Designing a minibinder for a bacterial HTH cro/C1-type domain-containing protein

Target sequence: MKDISAMNFGEALQYVRKSNQEYSSRIKLSARTGVDTRTISYIEKGESLPTKKQLNALCDALGNEQLREKGLSEIEYKRTHPDVKICFSDKTSCWKCGETMCSVYGLIDGYPMSPDDFNDEMCQIARDKGVVLEERKSGVTGETHLVNVCPHCGAFIGEFYLHDLWYGETEVIQVDNVSDFIVPEEEE

Starting binder sequence: DSSKRLARRLRSYAKIAKFFPRDVREKLEKLIRKGEEIVRKGEIEEKRGEFFSILLKIRRIMFRYIFR

The target site mixes acidic residues (Asp116, Asp117, Glu135, Glu143, Asp180) with nonpolar and aromatic ones (Ile108, Tyr111, Met113, Phe181). The 68-residue binder meets it with helices 1 and 3, and every residue numbered above 100 belongs to the target. All structures and binding outcomes here are computer predictions, with designs judged by how a model scores the interface. Each design is compared with the parent sequence, the best one up to that point.

1. Q: What does Ser2Trp/Ser53Asn do to the starting binder?
A: It gives a better predicted binder and becomes the parent sequence. In helix 1, Ser2 only grazes the target, whereas tryptophan lies against Asp117, Phe118, Asn119, Asp180 and Phe181 and hydrogen-bonds to the backbone of Asp117 and Phe118. Position 53 in helix 3 touches Val183 either way. The large ring plausibly helps, though neither swap is tested alone.

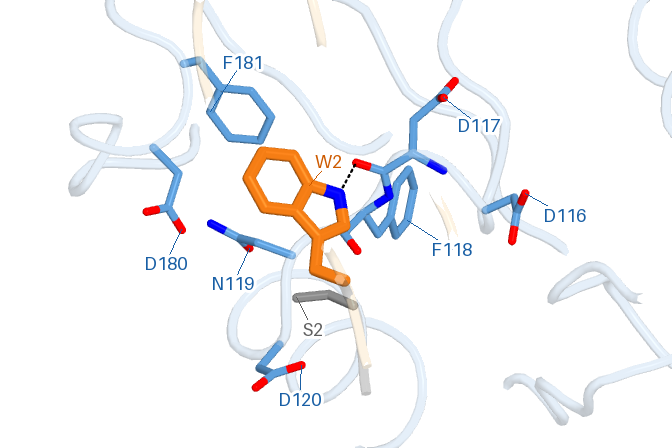
Ser2Trp near target Asp117, Phe118 and Phe181, with the old side chain gray, the new one orange and target residues blue. Each close-up shows one of several predicted models, with close polar atoms joined by dashes; the text counts only contacts that most of the models share.

2. Q: How does Arg48Tyr/Arg59Met, in helix 3, fare?
A: It scores below the parent sequence and is dropped. Arg48 forms a salt bridge with Asp180, while tyrosine finds no lasting partner. Met59 rests on Tyr111 and Pro112 but gives up arginine's bridge to Asp117 and hydrogen bond to the Pro112 backbone. Lost charge pairing is the likely cost.

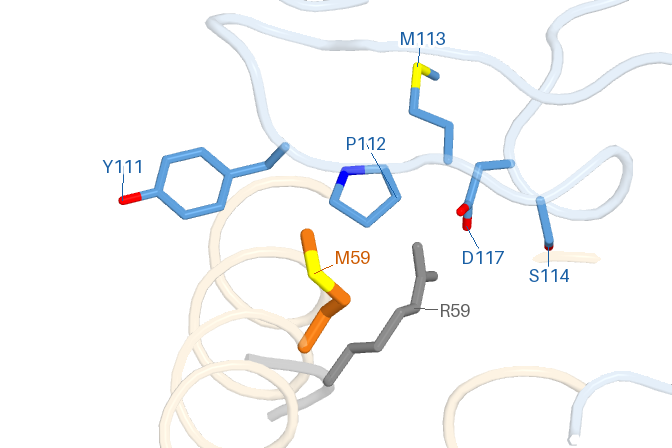
Arg59Met beside target Tyr111, Pro112 and Asp117.

3. Q: What about Asp1His, at the binder's N-terminus?
A: Predicted binding is weaker, so Asp1 stays. Both side chains merely brush Asp120, and binder Glu50 gains contact with Pro184. These contacts do not explain the decline.

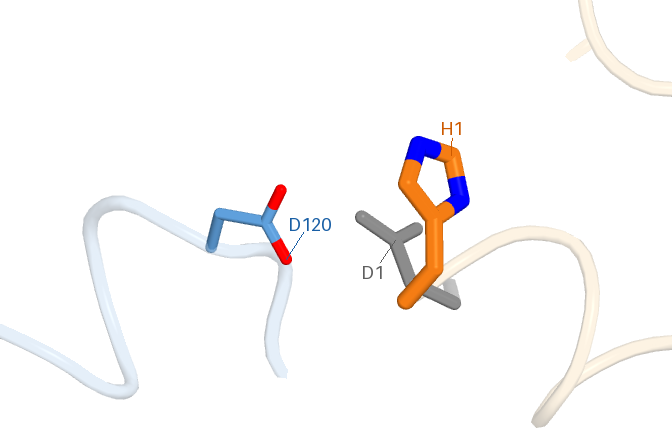
Asp1His near target Asp120.

4. Q: How does Leu6His/Phe63Tyr compare?
A: It scores about level and is not kept. In helix 1, Leu6 skims Asp116, while histidine sits against Asp117. In helix 3, Tyr63 keeps phenylalanine's contact with Trp166 and adds Pro112. However, Trp2 loses its hydrogen bonds to the target backbone, so gains and losses may cancel.

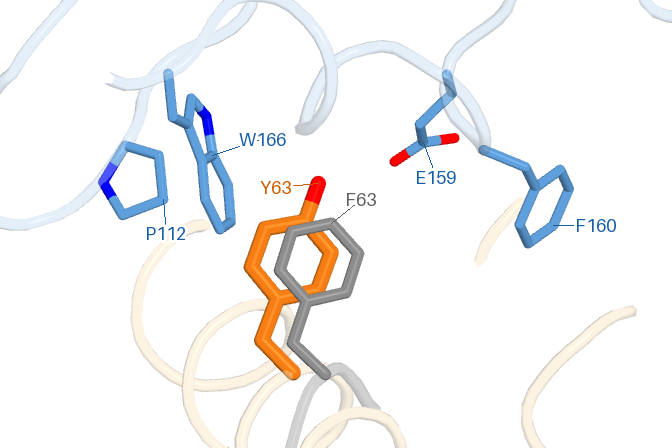
Phe63Tyr with target Pro112 and Trp166.

5. Q: What follows from Arg5Phe/Ser12Arg in helix 1?
A: This design is a far poorer predicted binder and is discarded. It cannot be placed reliably on the target. In the parent sequence, Arg5 hydrogen-bonds to the backbone of Asp116 and Phe118, and Ser12 to Thr141. A phenyl ring cannot make such bonds, and arginine may crowd position 12; either swap could be responsible.

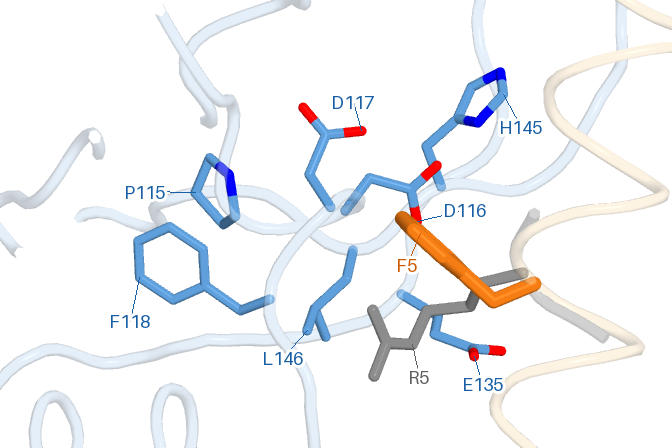
Arg5Phe, laid onto the earlier design's pose, near target Asp116, Phe118 and Leu146.

6. Q: Where does Ile16Leu/Ile66Met stand?
A: Predicted binding is essentially unchanged, and the parent sequence stays. Leu16 in helix 1 keeps isoleucine's contact with Thr141 and reaches Phe160. Met66 in helix 3 also meets Phe160, where isoleucine has no stable contact. Extra nonpolar packing here seems to add little.

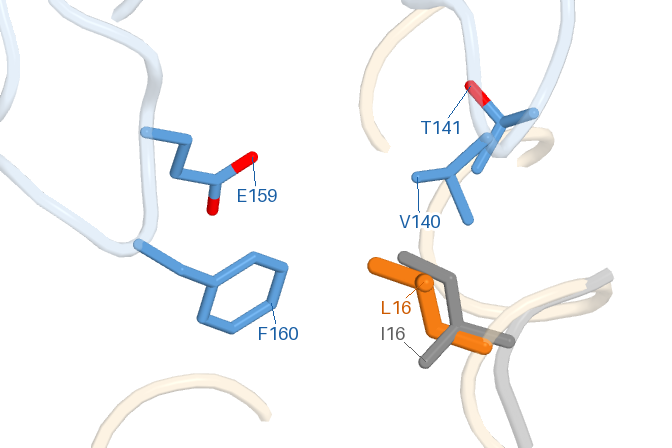
Ile16Leu beside target Thr141 and Phe160.

7. Q: What is the effect of Ser3Leu in helix 1?
A: It scores above the parent sequence and is carried forward. Neither residue makes lasting contact with the target. Elsewhere, Phe63 gains Phe160, while Trp2 loses some contacts. The interface offers no clear explanation, though leucine's preference for helices might steady the start of this one.

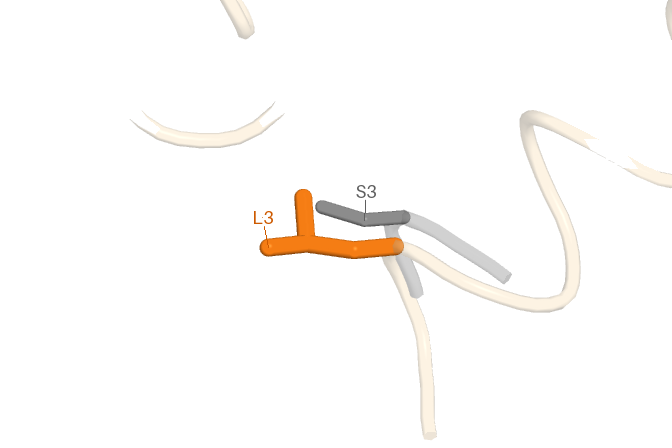
Ser3Leu, with no target residue close enough to draw.

8. Q: How does Trp2Tyr/Leu56Tyr turn out?
A: It is predicted to bind more weakly and is set aside. The smaller ring at position 2 loses Phe181 and the bond to the Asp117 backbone, although a backbone hydrogen bond to Asp120 appears. In helix 3, Tyr56 trades leucine's contact with Ile108 for Tyr111 and a bond to the Pro112 backbone. The new polar contacts may not repay the lost nonpolar packing.

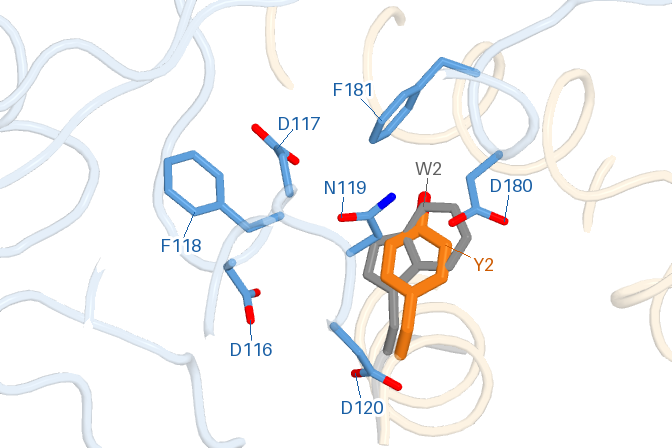
Trp2Tyr among target Asp117, Asp120 and Phe181.

9. Q: What happens with Phe52Tyr in helix 3?
A: The design scores far below the parent sequence, so Phe52 remains. Phenylalanine nestles among Ile108, Met113, Asp117 and Phe181. Tyrosine loses Ile108, and Arg59 loses its bond to the Pro112 backbone. The added hydroxyl probably fits badly in this largely nonpolar patch.

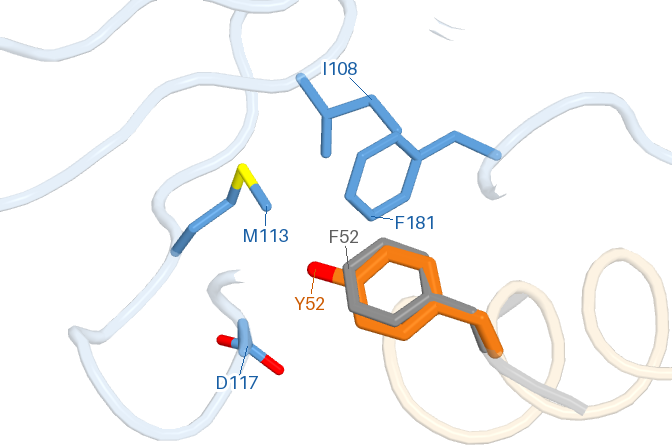
Phe52Tyr among target Ile108, Met113, Asp117 and Phe181.

10. Q: What does Ser12Val/Arg60Ile do?
A: It is predicted to bind more tightly and becomes the parent sequence. Val12 still lies against Thr141 and Glu143, without serine's hydrogen bond to His145. Ile60 in helix 3 touches Tyr111, as arginine does. Compact nonpolar side chains may suit these spots, but no new contact accounts for the gain, and neither swap is isolated.

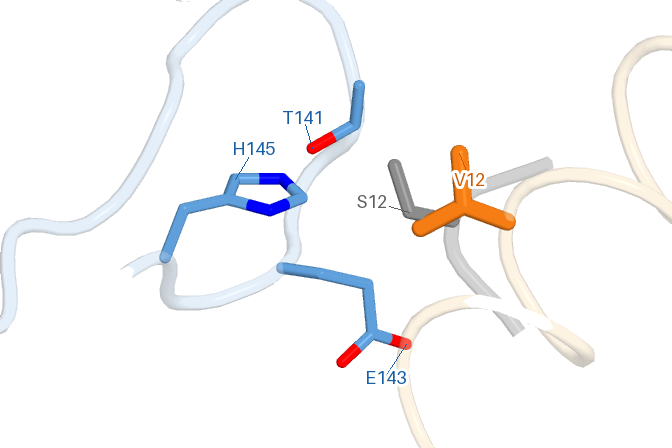
Ser12Val with target Thr141, Glu143 and His145.

11. Q: How does Asp1His/Arg48His fare?
A: It is a much poorer predicted binder and is dropped. His1 removes a negative charge near Asp120 and Glu135 but hardly meets the target. His48 hydrogen-bonds to Asp180 in place of arginine's salt bridge. Losing that charge pair probably matters, although Asp1His alone also lowers the score in design 3.

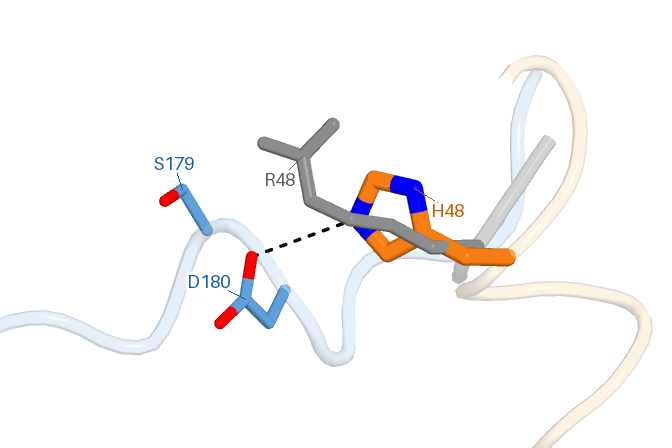
Arg48His beside target Ser179 and Asp180.

12. Q: What comes of Arg8Met/Arg59Glu?
A: Predicted binding is far weaker, and neither swap is kept. The modelled placement is too uncertain to read new contacts. In the parent sequence, Arg8 in helix 1 pairs with Glu135 and bonds to the Thr144 backbone, while Arg59 pairs with Asp117. Glutamate at 59 could repel Asp117, a plausible but unisolated cause.

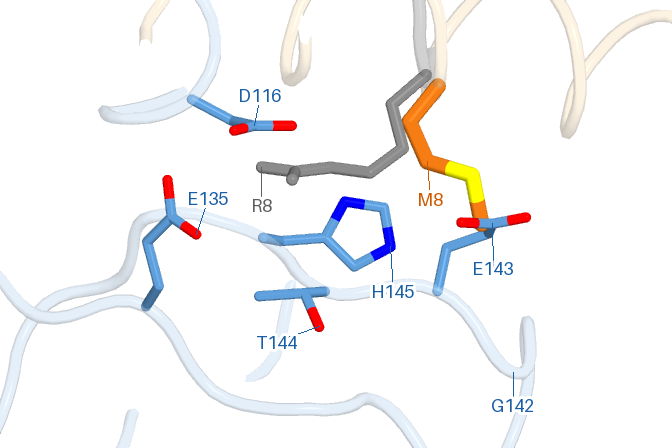
Arg8Met, laid onto the earlier design's pose, near target Glu135 and Thr144.

13. Q: And Arg5Gln/Arg11Ala, both in helix 1?
A: This pair scores far below the parent sequence and is rejected. No dependable bound arrangement emerges. The swaps remove Arg11's salt bridge to Glu143 and the long Arg5 side chain that reaches Asp116, Phe118 and Leu146. Shorter, neutral residues presumably serve this acidic surface less well.

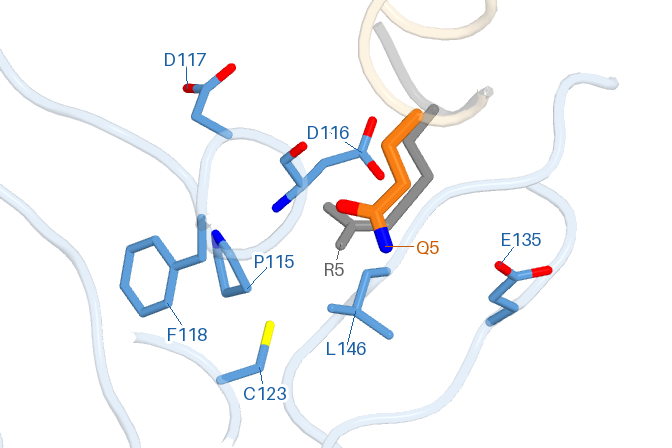
Arg5Gln near target Asp116, Phe118 and Leu146.

14. Q: How does Lys27Ser/Phe52Leu compare?
A: It is a comparable predicted binder and is not adopted. Position 27 in helix 2 has no persistent target contact either way. Leu52 retains Asp117 and Phe181 but loses Ile108 and Met113. This suggests that tyrosine's trouble in design 9 lies in its hydroxyl more than in losing Ile108.

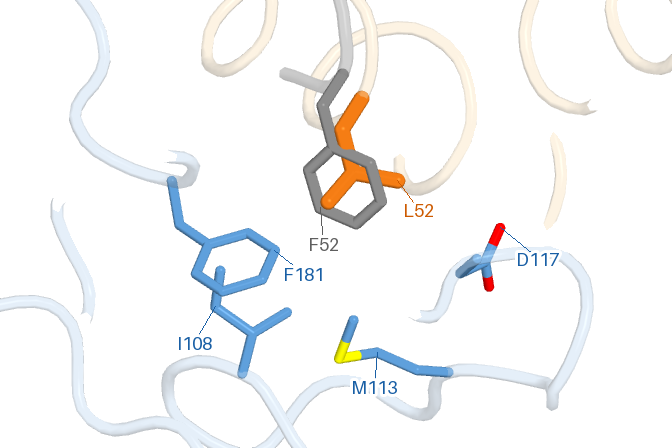
Phe52Leu among target Ile108, Met113, Asp117 and Phe181.

15. Q: What is the result of Arg8Ile/Leu56Met?
A: It scores about the same, leaving the parent sequence in place. Ile8 leans on Glu143, giving up arginine's links to Glu135 and Thr144, while Met56 keeps leucine's contact with Ile108. Arg8 appears replaceable, at least alongside Met56, which casts further suspicion on Arg59Glu in design 12.

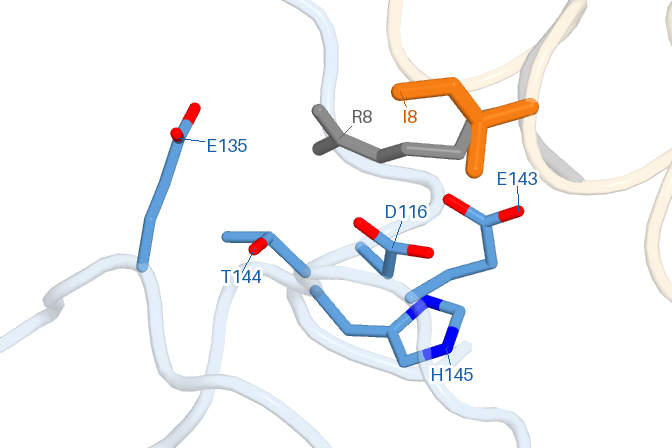
Arg8Ile near target Glu135, Glu143 and Thr144.

The overall best is design 10, carrying Ser2Trp/Ser3Leu/Ser12Val/Ser53Asn/Arg60Ile. It scores far above the starting binder, and its interface is predicted with confidence.

Final sequence: DWLKRLARRLRVYAKIAKFFPRDVREKLEKLIRKGEEIVRKGEIEEKRGEFFNILLKIRIIMFRYIFR

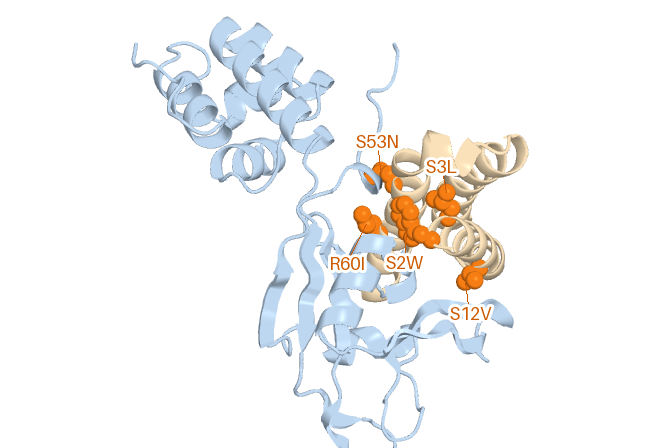
The final complex, with the target pale blue, the binder pale orange and side chains that differ from the start as orange spheres.

The predictions favor a binder that meets this target's acidic residues with positive charge. In helix 1, Arg5 bonds to the backbone of Asp116 and Phe118, Arg9 pairs with Asp116, Asp117 and Glu159, and Arg11 and Lys15 pair with Glu143. In helix 3, Arg48 and Arg59 bridge to Asp180 and Asp117. Support for these comes from paired swaps, or from contacts alone for Arg9 and Lys15.

They also favor nonpolar packing: tryptophan at 2 against Phe118 and Phe181, phenylalanine or leucine at 52, and leucine or methionine at 56. Leucine at 3 helps, as do valine at 12 and isoleucine at 60 together. The modelled results argue against tyrosine at 52, histidine at 1, paired tyrosines at 2 and 56, and combinations that strip positive charge from positions 5, 11, 48 or 59.